Engineer: The target is a PadR family transcriptional regulator from Actinomycetota: MGDGQVWPVEWVRAVLPLAVLRAIETGATYGYAIAARLEQSGLGTVKGGTLYPLLGRLQDAELLEAEWRAGEGGPGRKHYELTAAGRRMLRDHSERWERFTSLMQSHLLNTTKERDD

The starting design is a 67-residue minibinder: HRPRTPEEERDRLPEIAWLEKQIKQFEMQRSMVVRKGGESPRGKRLIAKIDRFLAELRAELRAVRAQ

A model of the two together, with the target as the first chain:
């Protein structure tokens, strides 16, 4: 009963801060939109009980800032944007994630990364 | 009242359902914390955190419903 693909929770937890920052950078700026973008990217369902505390920690670390934006005639939504530090962290850690996963793929599958010269 | 963007129109009903689900899940979590030690200092901190999330989710639900 599910979408047919389930990742170990530890893997999702490890990448989720970067995945959230990227989702926000590309325009998913409020809770539902962020969760939907993460599901579309293949991480599976991310529950509010995981998402909202993470957003709070990223905001406390000054990687995000948040603002309530009112809708016409009513209460608004909490919108998030990356800070300059958040954009730097996203860039730097995404590059390191690429190197880390390539290294671990070689190690775990007993393969050597081939260079294209 | 301003017109909704195309994305806001497509997402309205699924977003309402999603918000209702998150609120229900936080309410269930809150109830469990109250029953299993809500009077302890840790239980009180957990309840306060959950109540902050609930307040924000309920405000967002009101906003989506009002559109």
């Amino acid at each position: 009963m599910g979408d047919g693909q389930v990742w170990p929770v530890e893997w999702v937890r490890a990448v989720l801060p970067l995945a959230v920052l990227r989702a926000i950078e590309t325009g998913a700026t409020y809770g539902y939109a962020i969760a939907a973008r993460l599901e579309q990217s293949g991480l599976g369902t991310v529950k509010g009980g995981t998402l909202y505390p993470l957003l709070g920690r990223l905001q406390d670390a000054e990687l995000l800032e948040a603002e309530w934006r009112a809708g016409e005639g009513g209460p608004g939504r909490k919108h998030y944007e990356l800070t300059a530090a958040g954009r730097r962290m996203l860039r730097d850690h995404s590059e390191r994630w690429e190197r880390f996963t390539s290294l671990m793929q070689s190690h775990l599958l007993n393969t050597t990364k081939e260079r294209d010269d | 009242h301003r017109p909704r963007t195309p994305e806001e129109e497509r997402d309205r009903l699924p977003e309402i359902a999603w918000l209702e689900k998150q609120i229900k899940q936080f309410e269930m979590q809150r109830s469990m914390v109250v029953r299993k030690g809500g009077e302890s200092p840790r239980g009180k901190r957990l309840i306060a955190k959950i109540d902050r999330f609930l307040a924000e989710l309920r405000a967002e639900l009101r906003a989506v419903r009002a559109q």

How does it sit?

Analyst: Two binder helices lie against the target. The first covers target Y32, G48 and Y52; the second runs past target Y52 toward W68, R77 and K78. All structures and binding outcomes here are computed and would need confirming by experiment.

Engineer: Take binder substitutions Q22K and E60F. Q22 hydrogen-bonds to the target's G48 backbone, while E60 rests on target W68 and R77 and bonds to the K78 backbone.

Analyst: That variant is much less likely to bind, by the model, and has no reliable pose. Phenylalanine cannot make glutamate's hydrogen bond, though either change could be responsible. The starting design remains the template.

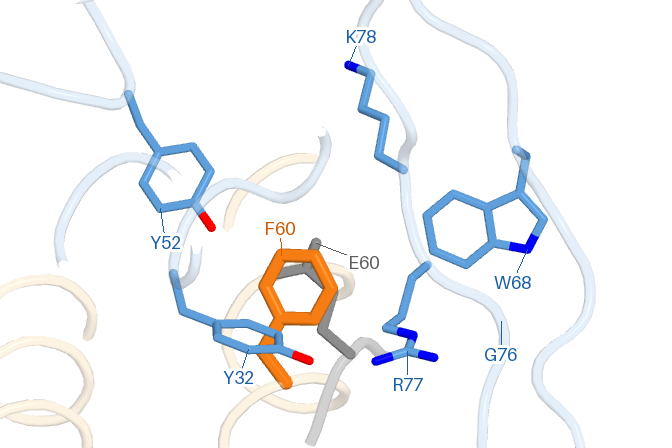
E60F near target Y52, W68, R77 and K78, with the old side chain gray, the new one orange and target residues blue. Dashes in these pictures mark polar contacts in a single prediction; the description keeps to bonds found in a majority of the models.

Engineer: What about H1I and E8K? H1's backbone bonds to target E72, and E8 grazes target R77.

Analyst: Predicted binding is about as likely as before, so the template stays. Neither new residue holds a contact, suggesting both positions are dispensable. Binder E60 trades target W68 and the K78 backbone for a hydrogen bond to Y52.

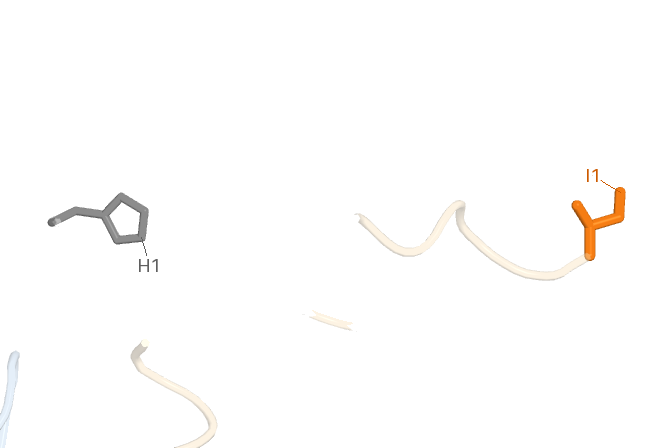
H1I, with the old binder overlaid on the new pose and no target residue near enough to draw.

Engineer: And W18I with R42D? W18 lies across target G31, Y32, A35 and Y52; R42 has no lasting contact.

Analyst: The model makes binding far less likely, with no dependable placement. Isoleucine probably cannot cover the surface that tryptophan's broad ring does, although R42D may contribute.

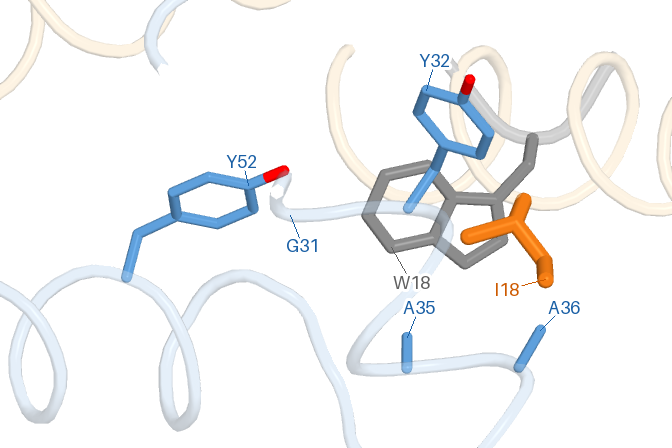
W18I beside target G31, Y32, A35 and Y52.

Engineer: F26 sits on target G48, G49 and Y52, and L57 also touches Y52. What do F26Y and L57Y do?

Analyst: They leave the design much less likely to bind, by the model, and its position uncertain. An added hydroxyl at 26 or a bulky ring at 57 may fit poorly around target Y52.

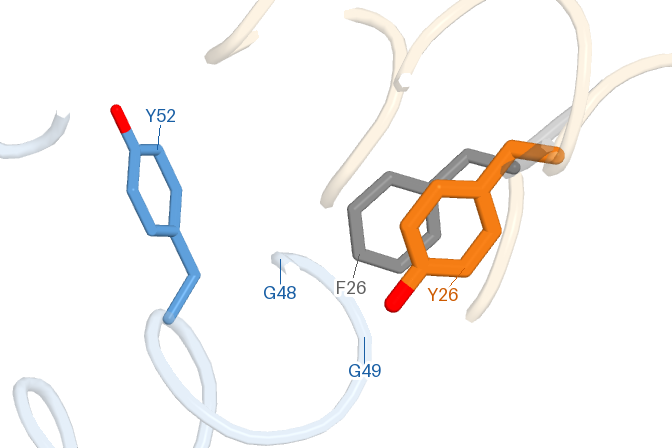
F26Y beside target G48, G49 and Y52.

Engineer: How about K49E and A59M? Binder K49 makes no steady contact, and A59 touches target W68.

Analyst: This variant is more likely to bind, by the model, and becomes the template. Binder E49 stays off the target, while M59 still meets W68. Methionine plausibly covers more of that ring, but the charge reversal could also matter.

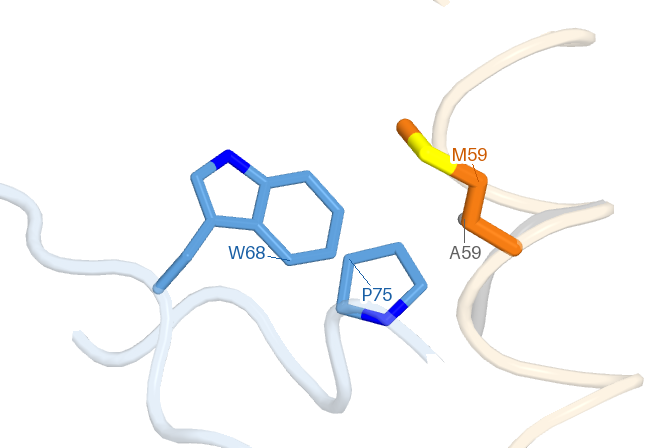
A59M beside target W68 and P75.

Engineer: Consider F26R with E60Y. F26 covers the target's G48 and G49, and E60 reaches its W68, R77 and K78.

Analyst: Binding becomes far less likely in the prediction, and no trustworthy pose emerges. Arginine brings charge to a nonpolar contact, and tyrosine removes an acid from basic surroundings; either might hurt.

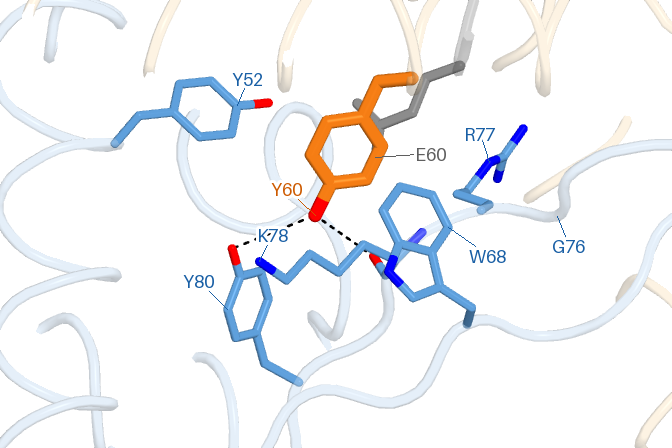
E60Y near target Y52, W68, R77 and K78.

Engineer: What if W18I comes with F53K? W18 spans target G31, Y32, A35 and Y52, and binder F53 leans on target Y52 and P53.

Analyst: By the model, it is much less likely to bind and cannot be placed with confidence. Both aromatic rings are gone, presumably leaving target Y52 poorly covered.

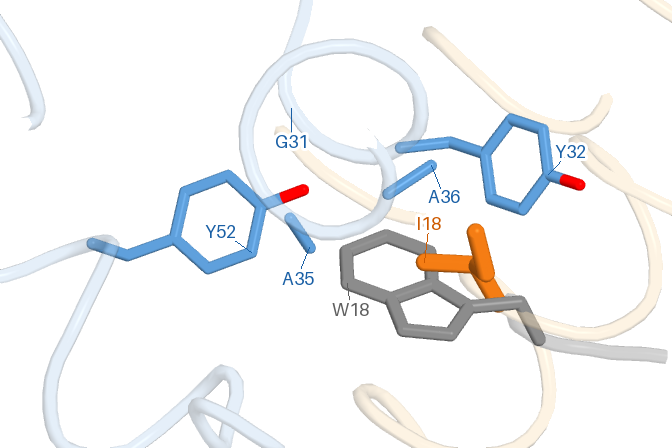
W18I overlaid on the earlier design's pose, near target G31, Y32, A35 and Y52.

Engineer: And D11N with L57A? In the starting design, D11 touches target Y32 and L57 touches target Y52.

Analyst: That pair is less likely to bind, the model says. Both contacts persist, and binder P14, Q22 and E60 add others. Alanine may fill less space against target Y52, but the contacts give no clear explanation.

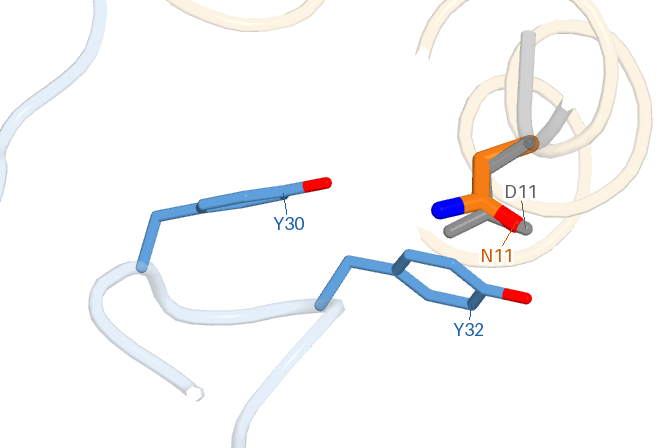
D11N beside target Y30 and Y32.

Engineer: What happens with Q22I and Q67N? Q22 bonds to the target's G48 backbone; Q67 has no stable partner.

Analyst: The predicted chance of binding drops sharply. I22 lies against target G48 and Y52 without the hydrogen bond, and N67 brushes target G73. The pose shifts, pulling binder F26 off G48 and E60 off R77. Glutamine's bond may help position the helix.

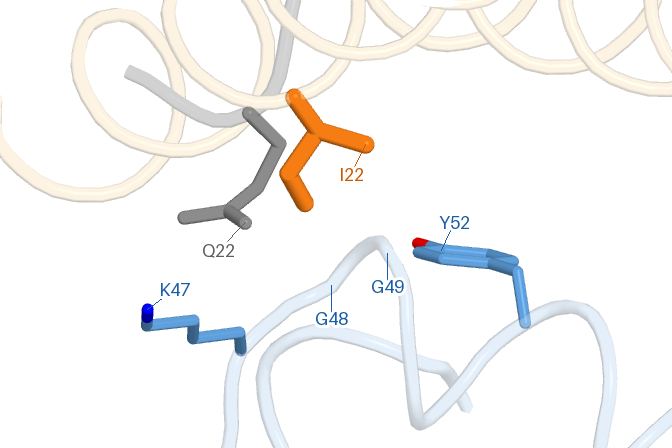
Q22I near target K47, G48, G49 and Y52.

Engineer: Take F26S and L57M, where F26 meets target G48, G49 and Y52, and L57 meets Y52.

Analyst: The model finds this far less likely to bind. M57 keeps its contact, but S26 loses touch, probably being too short. Binder F53 moves from target P53 to the glycines, and E56 loses its salt bridge to target K78.

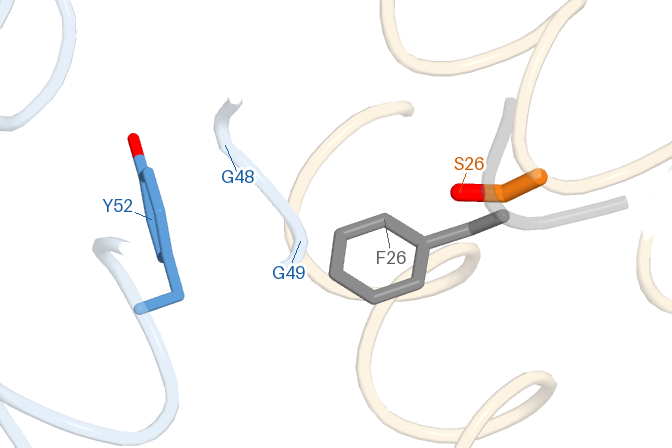
F26S near target G48, G49 and Y52.

Engineer: What of E15T and Q22D? E15 rests on target Y32 and forms a salt bridge with R77, and Q22 bonds to the target's G48 backbone.

Analyst: Binding is much less likely, by the model, and the pose is unresolved. Threonine lacks the charge for the salt bridge, and aspartate lacks glutamine's reach and hydrogen-bond donor, so both are suspects.

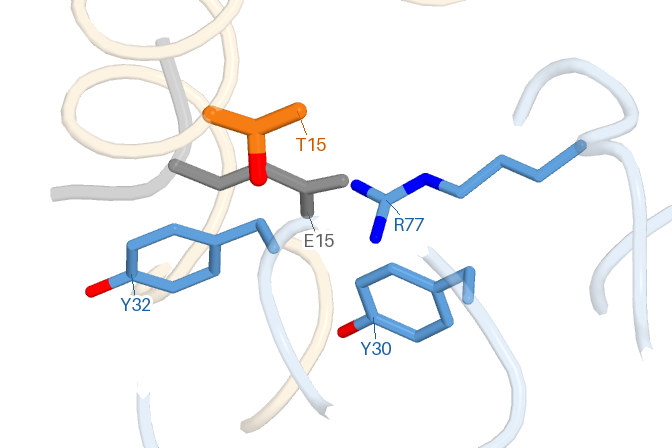
E15T near target Y30, Y32 and R77.

Engineer: And F26T with E56H? F26 lies over the target glycines and Y52; E56 touches target W68 and pairs with K78.

Analyst: This one is far less likely to bind in the prediction. T26 holds no contact, and H56 touches target Y52 and K78 without a salt bridge. Binder F53 again moves toward the glycines, perhaps filling the vacated space.

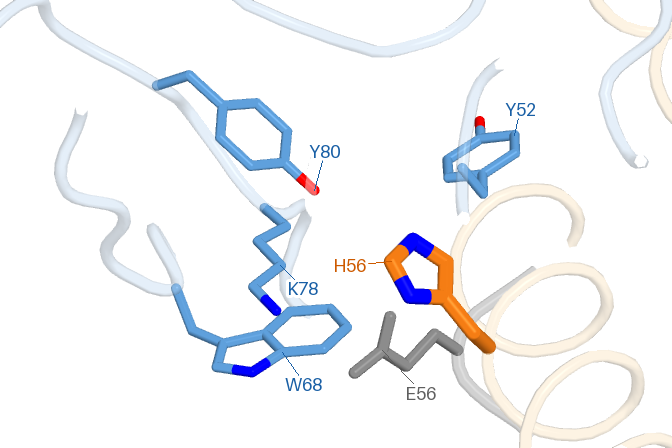
E56H near target Y52, W68, K78 and Y80.

Engineer: How do E15L and F53D fare? E15 engages target Y32 and R77, and binder F53 engages target Y52 and P53.

Analyst: They make binding much less likely, by the model, with no credible pose. Leucine cannot pair with arginine, and aspartate puts charge where a ring sat. Either mismatch could explain it.

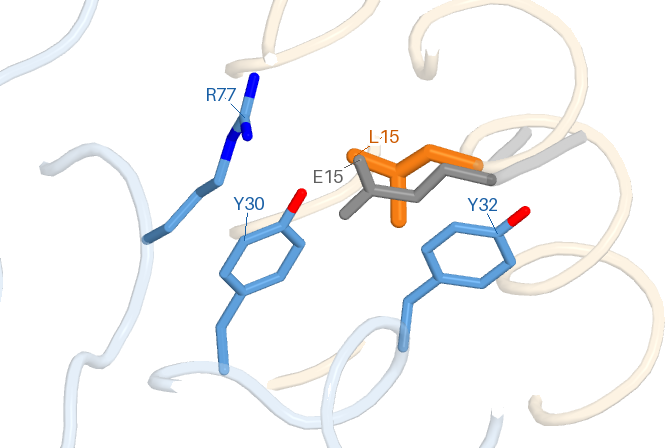
E15L near target Y30, Y32 and R77.

Engineer: Suppose F26T comes with A66R. F26 covers target G48, G49 and Y52, while A66 only skims target E72.

Analyst: The modelled likelihood of binding falls steeply. R66 reaches target P75, but T26 is out of contact and binder E60 loses its bond to the target's K78 backbone. The missing ring seems the likelier cause.

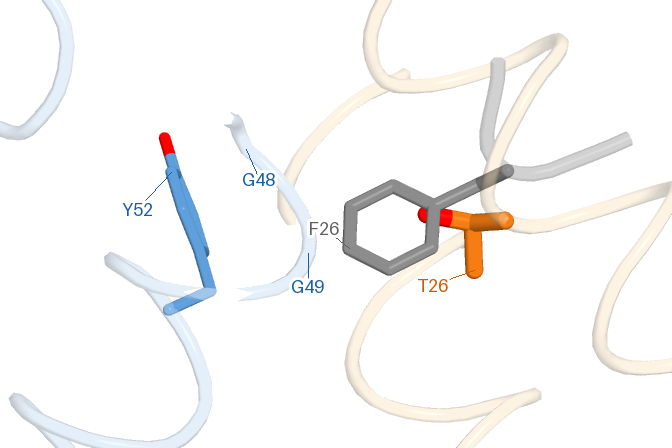
F26T near target G48, G49 and Y52.

Engineer: What about L46K and E56D? Binder L46 has no steady target contact; E56 lies against target W68 and K78, forming a salt bridge with the lysine.

Analyst: By the model, this is more likely to bind, so it becomes the template. K46 stays clear of the target, and D56 keeps W68 and the salt bridge. A shorter acid may hold that bridge with less flexibility, though L46K could be what helps.

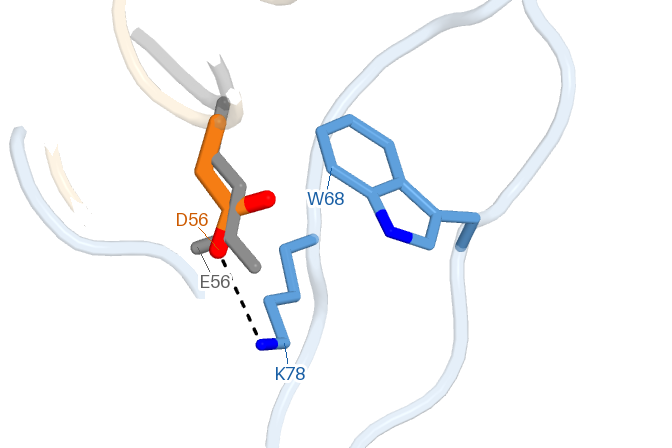
E56D beside target W68 and K78.

Engineer: And D11M with E60V? D11 has no lasting contact in this template; E60 touches target W68 and R77 and bonds to the K78 backbone.

Analyst: That is much less likely to bind, according to the model. M11 meets target Y32, and V60 retains W68 and R77 but loses the hydrogen bond. Packing alone apparently does not replace the acid, although M11 may share the blame.

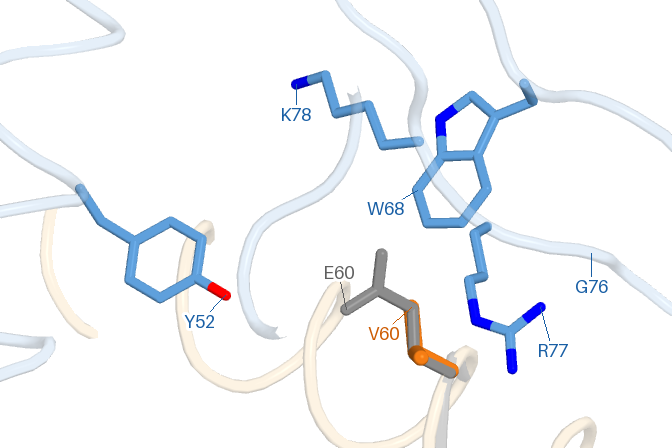
E60V near target Y52, W68, R77 and K78.

Engineer: Consider P14K and R52S. P14 grazes target Y32, and binder R52 has no regular contact.

Analyst: The variant is more likely to bind, by the model, and takes over as template. K14 still only grazes Y32, S52 stays off the target, and binder V64 gains target P75. Removing proline may steady the first helix, but the contacts do not settle the cause.

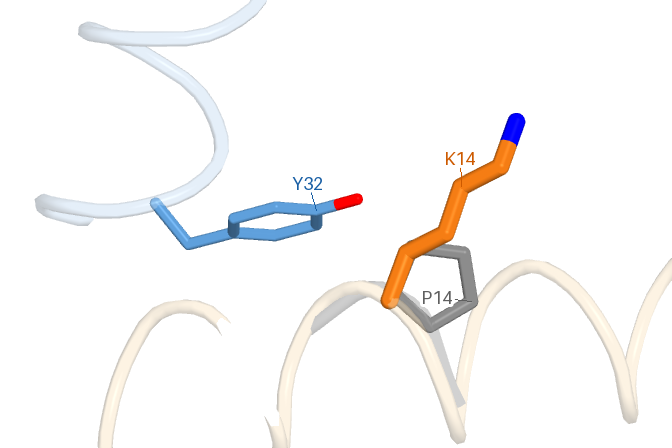
P14K beside target Y32.

Engineer: What do E15K and A63R do? E15 touches target Y32 and pairs with R77; A63 nestles against target P75 and G76.

Analyst: The model rates binding far less likely. K15 scarcely reaches Y32, R63 loses contact, and the pose shifts, taking binder W18 off target G31 and Y52. Lysine may be repelled by R77, and arginine may be too large for alanine's spot.

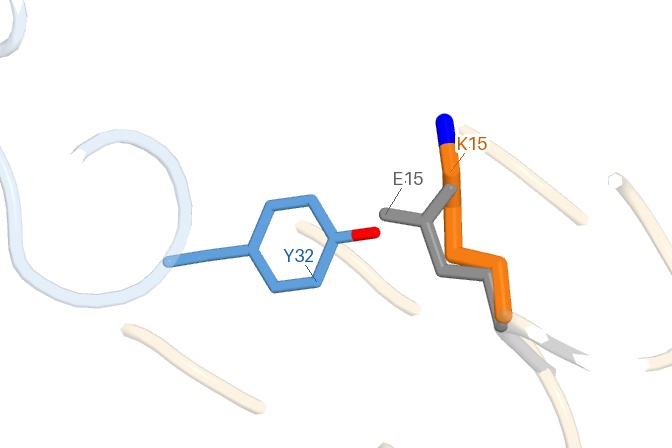
E15K near target Y32, with the old binder overlaid on the new pose.

Engineer: And F26Y with F53K? F26 rests on target G48, G49 and Y52, and binder F53 on target Y52 and P53.

Analyst: It is much less likely to bind, by the model. Y26 hydrogen-bonds to the G48 backbone in place of the old packing. K53 keeps target Y52 but sits near target K78, where like charges probably repel.

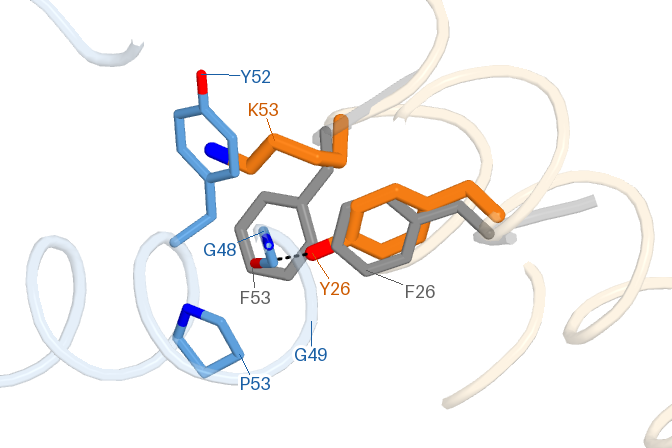
F26Y and F53K near target G48, G49, Y52 and P53.

Engineer: Which design comes out best?

Analyst: The one carrying P14K, L46K, K49E, R52S, E56D and A59M. It is far more likely to bind than the start, by the model, and its predicted interface is confident.

Its sequence is: HRPRTPEEERDRLKEIAWLEKQIKQFEMQRSMVVRKGGESPRGKRKIAEIDSFLADLRMELRAVRAQ

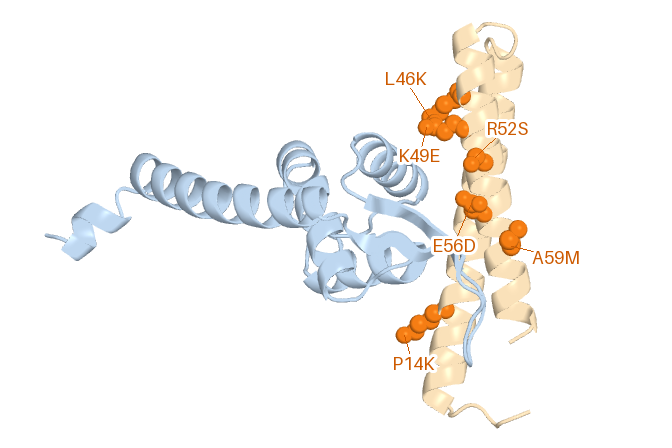
The whole final complex, with the target pale blue, the binder pale orange and side chains that differ from the start as orange spheres.

Engineer: So what does this target want from a binder?

Analyst: Substitutions come in pairs, so individual roles are inferred. The predictions favor a nonpolar cluster of binder W18, F26, F53 and L57 around target Y52, with the rings also covering neighboring glycines and proline. They favor Q22 bonding to the target's G48 backbone, and acids facing its basic patch: E15 toward R77, D56 toward K78 and E60 at the K78 backbone. Binder M59 suits target W68, and a small A63 suits P75 and G76.

They argue against shrinking or charging the aromatic positions, putting even tyrosine at 26, replacing Q22, removing those acids or placing positive charge near target R77 and K78.